A helical minibinder against a Methanobacterium OB-fold protein

We start with a 63-residue minibinder that lays two helices and their connecting loop against its target, a nucleic acid binding OB-fold protein of the tRNA/helicase type from Methanobacterium.

Here is the target: MVRRIQNNKNQGWEEVKDPEDSIWRPEAIGDEISGIYLCKETDVGIYHSNKYTLETDNGEVDVFGSAVLDKKFDDIPIGYEVKIIYQGEKPSKPPKKPFKLFQVFKRSVNPD

And here is the starting binder: MTREEYKTLLRALYRYIRANKGEGNEATRAVYRLYQQLIRYIQYQQRRQEQLELLQQYYYYYQ

Folding the sequences together gives this model.
Amino acid sequence: MVRRIQNNKNQGWEEVKDPEDSIWRPEAIGDEISGIYLCKETDVGIYHSNKYTLETDNGEVDVFGSAVLDKKFDDIPIGYEVKIIYQGEKPSKPPKKPFKLFQVFKRSVNPD
Amino acid sequence: MTREEYKTLLRALYRYIRANKGEGNEATRAVYRLYQQLIRYIQYQQRRQEQLELLQQYYYYYQ
Repeated sequence: MVRRIQNNKNQGWEEVKDPEDSIWRPEAIGDEISGIYLCKETDVGIYHSNKYTLETDNGEVDVFGSAVLDKKFDDIPIGYEVKIIYQGEKPSKPPKKPFKLFQVFKRSVNPD
Repeated sequence: MTREEYKTLLRALYRYIRANKGEGNEATRAVYRLYQQLIRYIQYQQRRQEQLELLQQYYYYYQ
């Protein structure tokens, strides 16, 4: 007997998730995310940021750009596997907020 | 081809490759070739679109 943890669809109801649920938000140094780089959206939100979408093992996750991430993503073709590791924050001159640091890796998909 | 279409194709081809990785069969290699062709096609279309947008901005601001 297959036990369906979510087998009974609430009679066609589908949970509407908050938009923030799909955004990667690193908190501790060493937090990482990896997946296939699917697309880039420019001019997103009130700060006109870039947004990068990765396909992870747990579904799609969005990563908002920054001065650091945008430069690194410029060198990554869509369709490549990407890993991003949070490295903490570096202080800025007040009133600017500290900026986040990242280590970024890329590799092509390999069928072997 | 729209962004949603590119995303859907990339996701589908990648999931096939991942599920069949290391099996060495001809279907997986054919799907891998399609994946690489799609990546090149997307990159080409994005470069052309970016060039057009930059030319439009340049023309607008430097008239």

The binder's first helix sets L10 and Y14 on the target's hydrophobic strand residues L38 and I36, while its R3, K7, R11, R15 and R18 pair with the target's acidic E41, E60, E55 and D57. The loop meets the target's P111 and D112, and the second helix lies along I78, G79 and V109.

Every structure and every judgment of binding here is computed, with no experiment behind it. Each step mutates the working design, our best so far, and is compared with it.

We begin with Y14I/I42M, which decreases the predicted affinity. The binder's Y14 lay across the target's I36 and V109, and its I42 against I78. The variant cannot be placed reliably, so its contacts are unknown. Isoleucine may cover less than the ring did, but methionine could also be responsible. We keep the starting design.

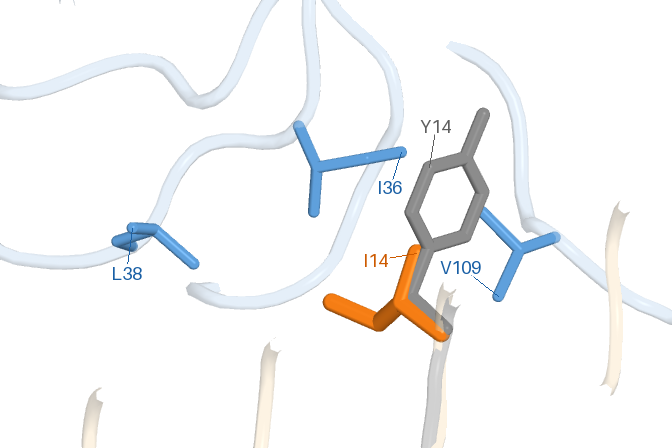
Y14I beside the target's I36, L38 and V109, with the old side chain in gray, the new one in orange and target residues in blue. Dashes in these pictures mark polar contacts in a single prediction; a bond that most other predictions lack is treated as absent in the text.

With K7G/R11Q, the modeled complex seems more loosely bound, and its arrangement is uncertain. The binder's K7 and R11 formed salt bridges to the target's E60, with R11 also reaching E55. Neither replacement is charged, and glycine tends to weaken helices, so we have plausible reasons for leaving this pair behind.

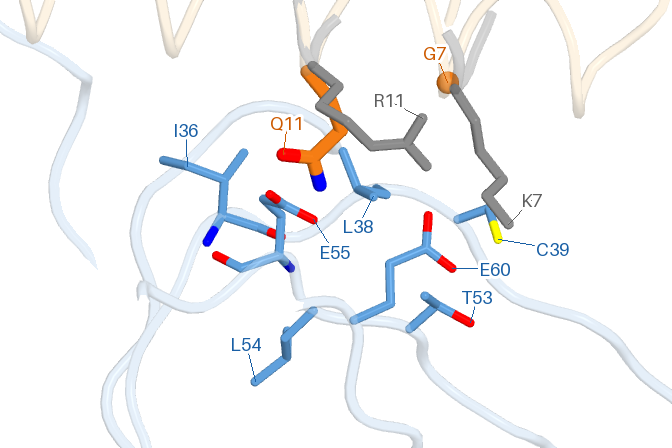
K7G/R11Q laid onto the earlier pose, near the target's L38, C39, E55 and E60.

The R3K/Q43D form is predicted to perform on a par with the working design, which stays. Lysine gives up the salt bridge to the target's E41 but hydrogen-bonds to the backbone of K40. The binder's Q43 only grazed the target's P77, and aspartate makes no lasting contact, so little seems to be lost.

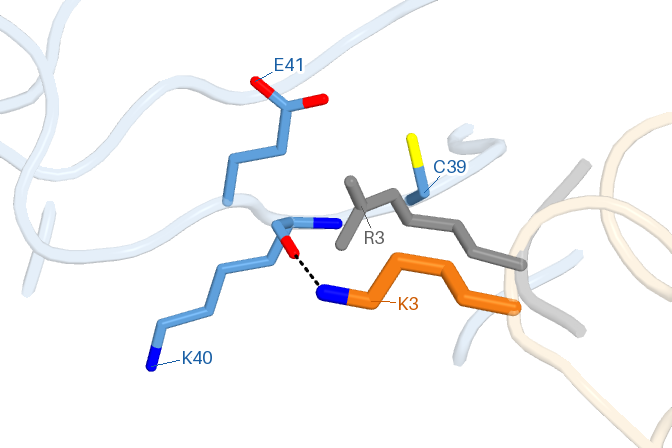
R3K near the target's C39, K40 and E41.

The model suggests that E23S/E53A tightens binding, and this becomes the working design. Neither position, one in the loop and one in the second helix, holds a steady contact before or after. The binder's K21 does gain a hydrogen bond to the backbone of the target's N110. Removing negative charge might suit an acidic partner, but any effect looks indirect.

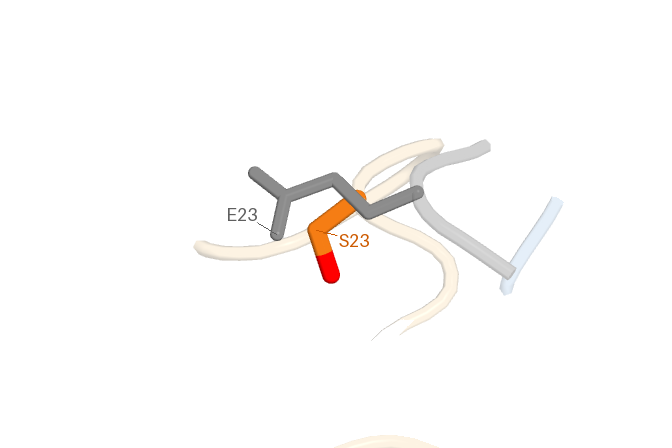
E23S, with no target residue close enough to draw.

Next comes K21F/Y35Q, and the predicted hold is much looser, with no dependable placement. The binder's K21 had that bond to N110 and rested on the target's D112. Its Y35 covered the target's G79 and V109 and hydrogen-bonded to the G79 backbone. Glycine leaves room for a ring to lie close, a fit glutamine probably cannot reproduce. We drop the pair.

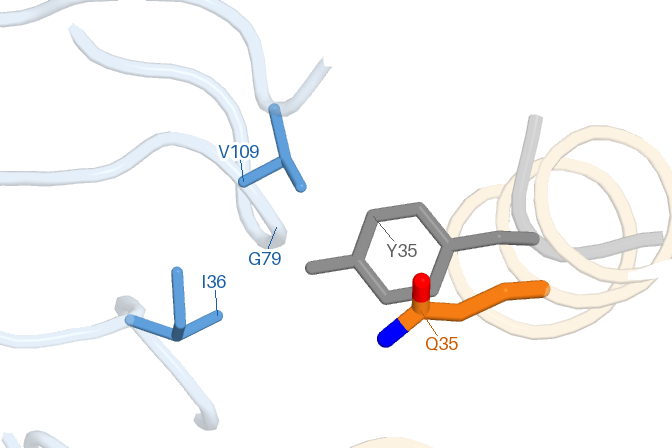
Y35Q near the target's I36, G79 and V109.

At the same positions, K21Y/Y35N sharply decreases the predicted affinity and is dropped too. Again the binder's position is unresolved. Both variants remove a positive charge beside the target's D112 and a ring over G79, so we cannot say which loss matters more.

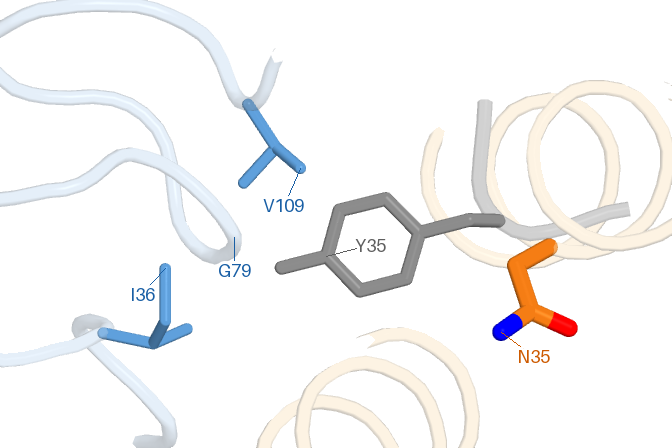
Y35N laid onto the earlier pose, near the target's I36, G79 and V109.

With E4R/Q43N, the modeled complex seems far more tightly bound, and we carry both mutations forward. The binder's E4 sat near the target's E41, like charge against like charge. Arginine removes that pairing without making a steady contact itself. Meanwhile the shorter N43 settles against the target's P77 and I78 and hydrogen-bonds to the I78 backbone. Either change, or both, could explain the gain.

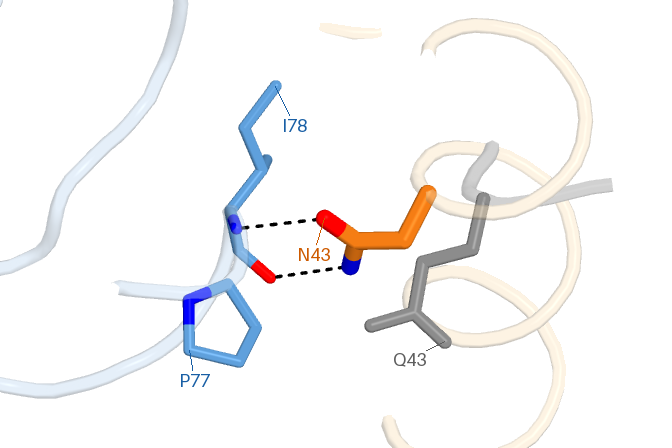
Q43N beside the target's P77 and I78.

The R3K/L54N form is expected to perform about as well as the working design, so we pass it over. Lysine again trades the target's E41 for the K40 backbone, this time also losing C39. The binder's position 54 stays clear of the target with either side chain.

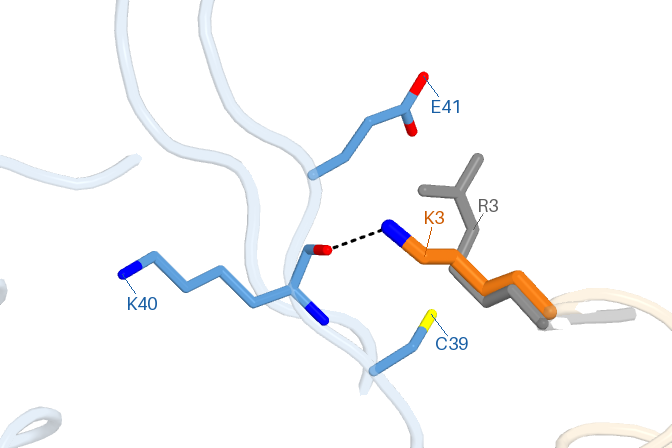
R3K near the target's C39, K40 and E41.

The model suggests that N20Q/N43Q loosens binding. The binder's position 20 only brushes the target's P111 either way, while glutamine at 43 loses the packing and hydrogen bond with I78. Since R4 is still present, this hints that asparagine's shorter reach matters in its own right. N43 stays.

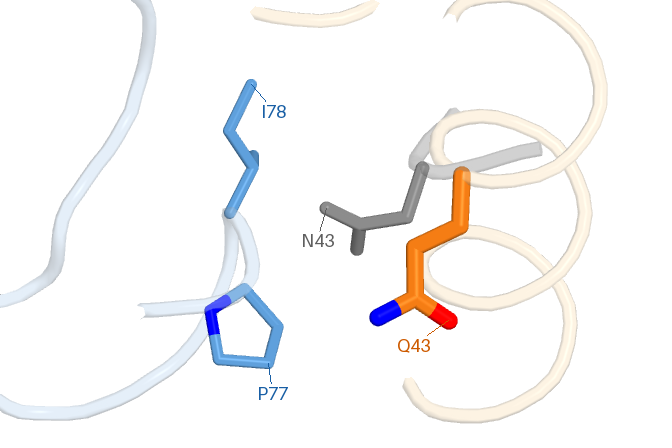
N43Q beside the target's P77 and I78.

Now Y14R/N43W: the predicted hold is far looser, and no convincing pose emerges. The binder's Y14 was resting on the target's I36, E55 and V109. Arginine puts a charge on that partly hydrophobic patch, and tryptophan may be too bulky for asparagine's place against I78. Neither is kept.

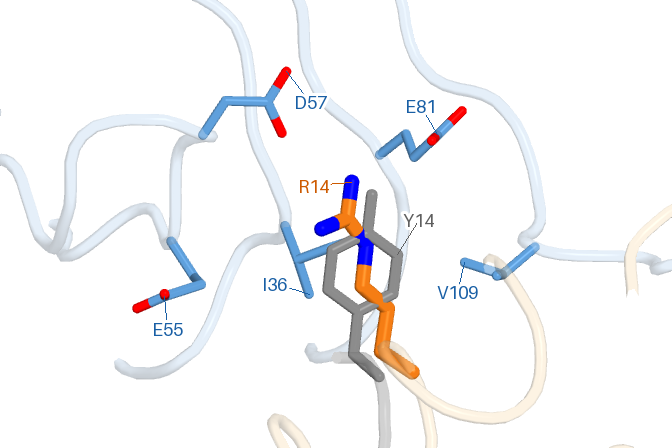
Y14R among the target's I36, E55, D57, E81 and V109.

Within the binder's second helix, Q45M/Y58L leaves the predicted affinity about the same. Neither position engages the target before or after, which fits the result, and the working design stands.

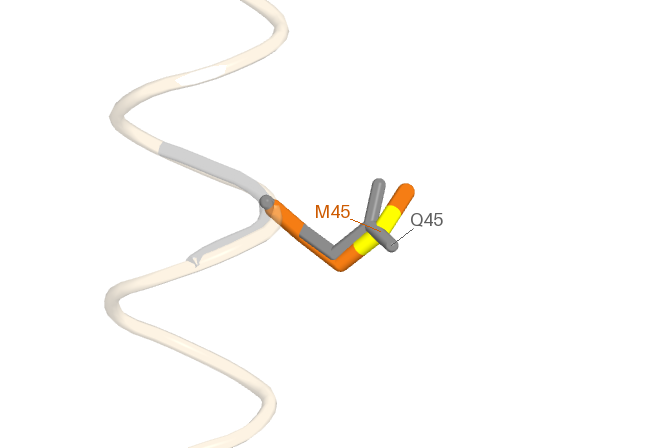
Q45M, with no target residue close enough to draw.

With G22I/Y35I, the modeled complex seems much more loosely bound, and its geometry is unreliable. The binder's G22 made a backbone-to-backbone hydrogen bond with the target's P111, and a branched side chain may disfavor that loop shape. Isoleucine at 35, though hydrophobic, has neither ring nor hydroxyl for the target's G79. We discard both.

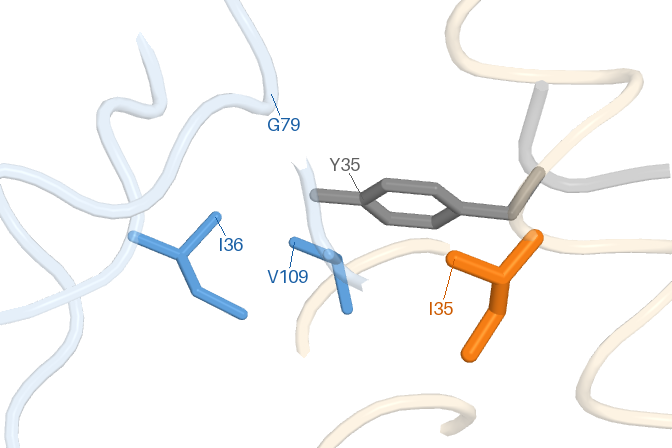
Y35I near the target's I36, G79 and V109.

The Y6A/Y62N form is predicted to outperform the working design and replaces it. Neither position, one in each helix, has a steady contact before or after. Elsewhere, the binder's L10 gains packing on the target's G79 and its R11 on E60, while its R3 leaves C39. The first helix may settle differently, but the contacts give no clear explanation.

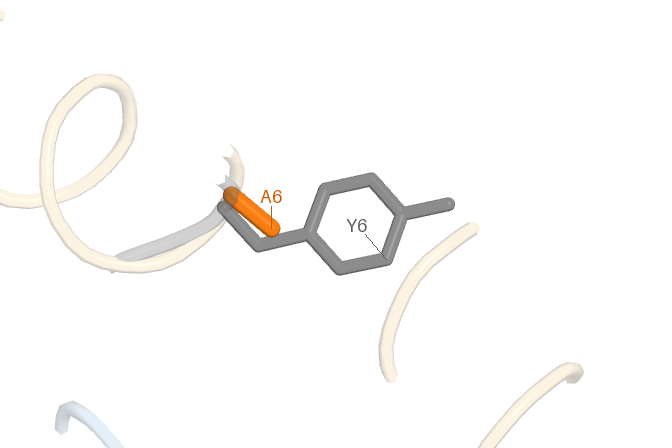
Y6A, with no target residue close enough to draw.

The model suggests that Y14F/R15P loosens binding, so we set it aside. Phenylalanine keeps the target's I36 and V109 but exchanges E55 for E81. Proline loses the salt bridge to E55 and probably distorts the helix. The pose shifts, with the binder's L10 moving from the target's L38 and G79 to I36, so we cannot blame the missing hydroxyl alone.

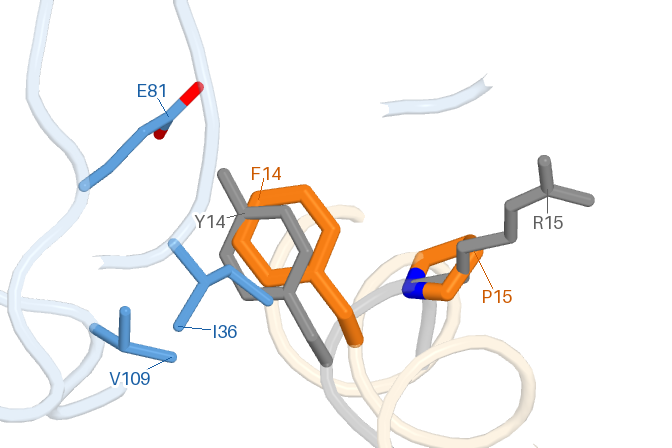
Y14F/R15P near the target's I36, E81 and V109, with the old binder laid onto the new pose.

For Y35T/N43F, the predicted hold is much looser, without a trustworthy pose. Threonine is probably too short to span the target's G79 and V109, and phenylalanine's side chain cannot hydrogen-bond to the I78 backbone. The working design keeps Y35 and N43.

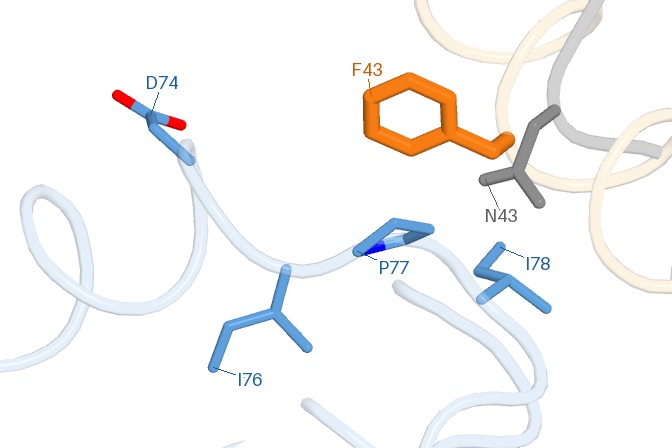
N43F laid onto the earlier pose, near the target's D74, I76, P77 and I78.

Within the binder, R3K/Q56T makes no real difference to predicted affinity and is not adopted. The binder's R3 now only skims the target's K40, and lysine hydrogen-bonds to that backbone with no evident benefit. The binder's position 56 remains out of contact.

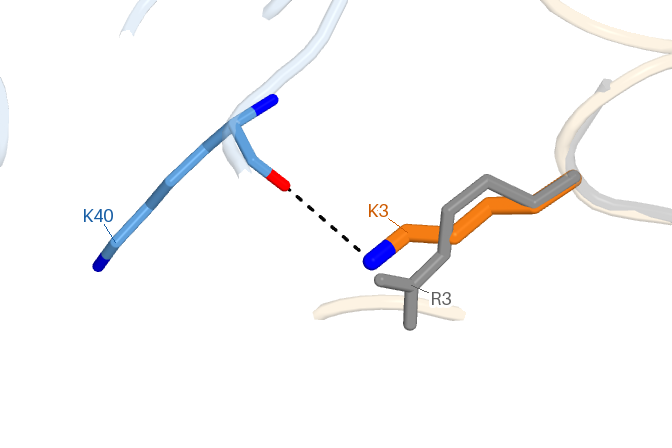
R3K beside the target's K40.

The best design overall therefore carries E4R/Y6A/E23S/Q43N/E53A/Y62N. It is predicted to bind far better than the start, with a confidently modeled interface.

Its sequence is: MTRREAKTLLRALYRYIRANKGSGNEATRAVYRLYQQLIRYINYQQRRQEQLALLQQYYYYNQ

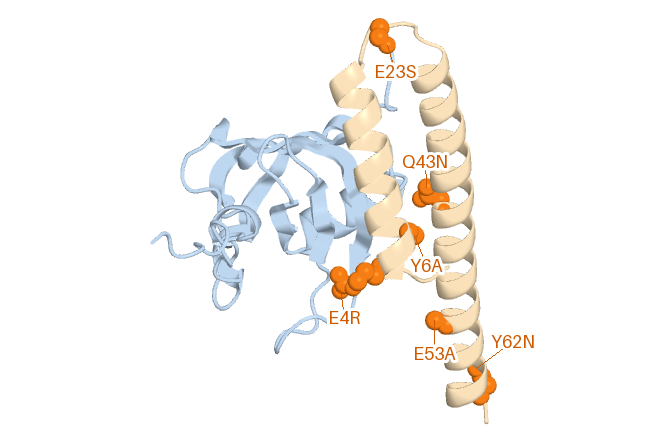
The final complex, with the target in pale blue, the binder in pale orange and the side chains that differ from the start as orange spheres.

So what does this target want? Bearing in mind that mutations always came in pairs, the predictions favor a hydrophobic center with positive charge alongside. The binder's L10 covers the target's L38 and G79, Y14 covers I36 and V109, and Y35 both packs on G79 and hydrogen-bonds to it. Every variant replacing either tyrosine fares worse. The binder's long, basic K7, R11, R15 and R18 meet the acidic patch formed by the target's E55, D57 and E60.

At the edges, the favored design uses hydrogen bonds to the target's backbone: binder K21 to N110, G22 to P111, Y32 to V109 and N43 to I78. The binder's I42 adds hydrophobic packing on I78, and its E50 pairs with the target's K40. Position 3 accepts arginine or lysine, and positions 45, 54, 56 and 58 appear tolerant.

The predictions argue against bulky rings at the binder's 21 or 43, a branched residue at 22, glycine or proline in its first helix, and probably a negative charge near the target's E41. They also favor looking beyond the interface, since some gains come from residues with no steady contact at all.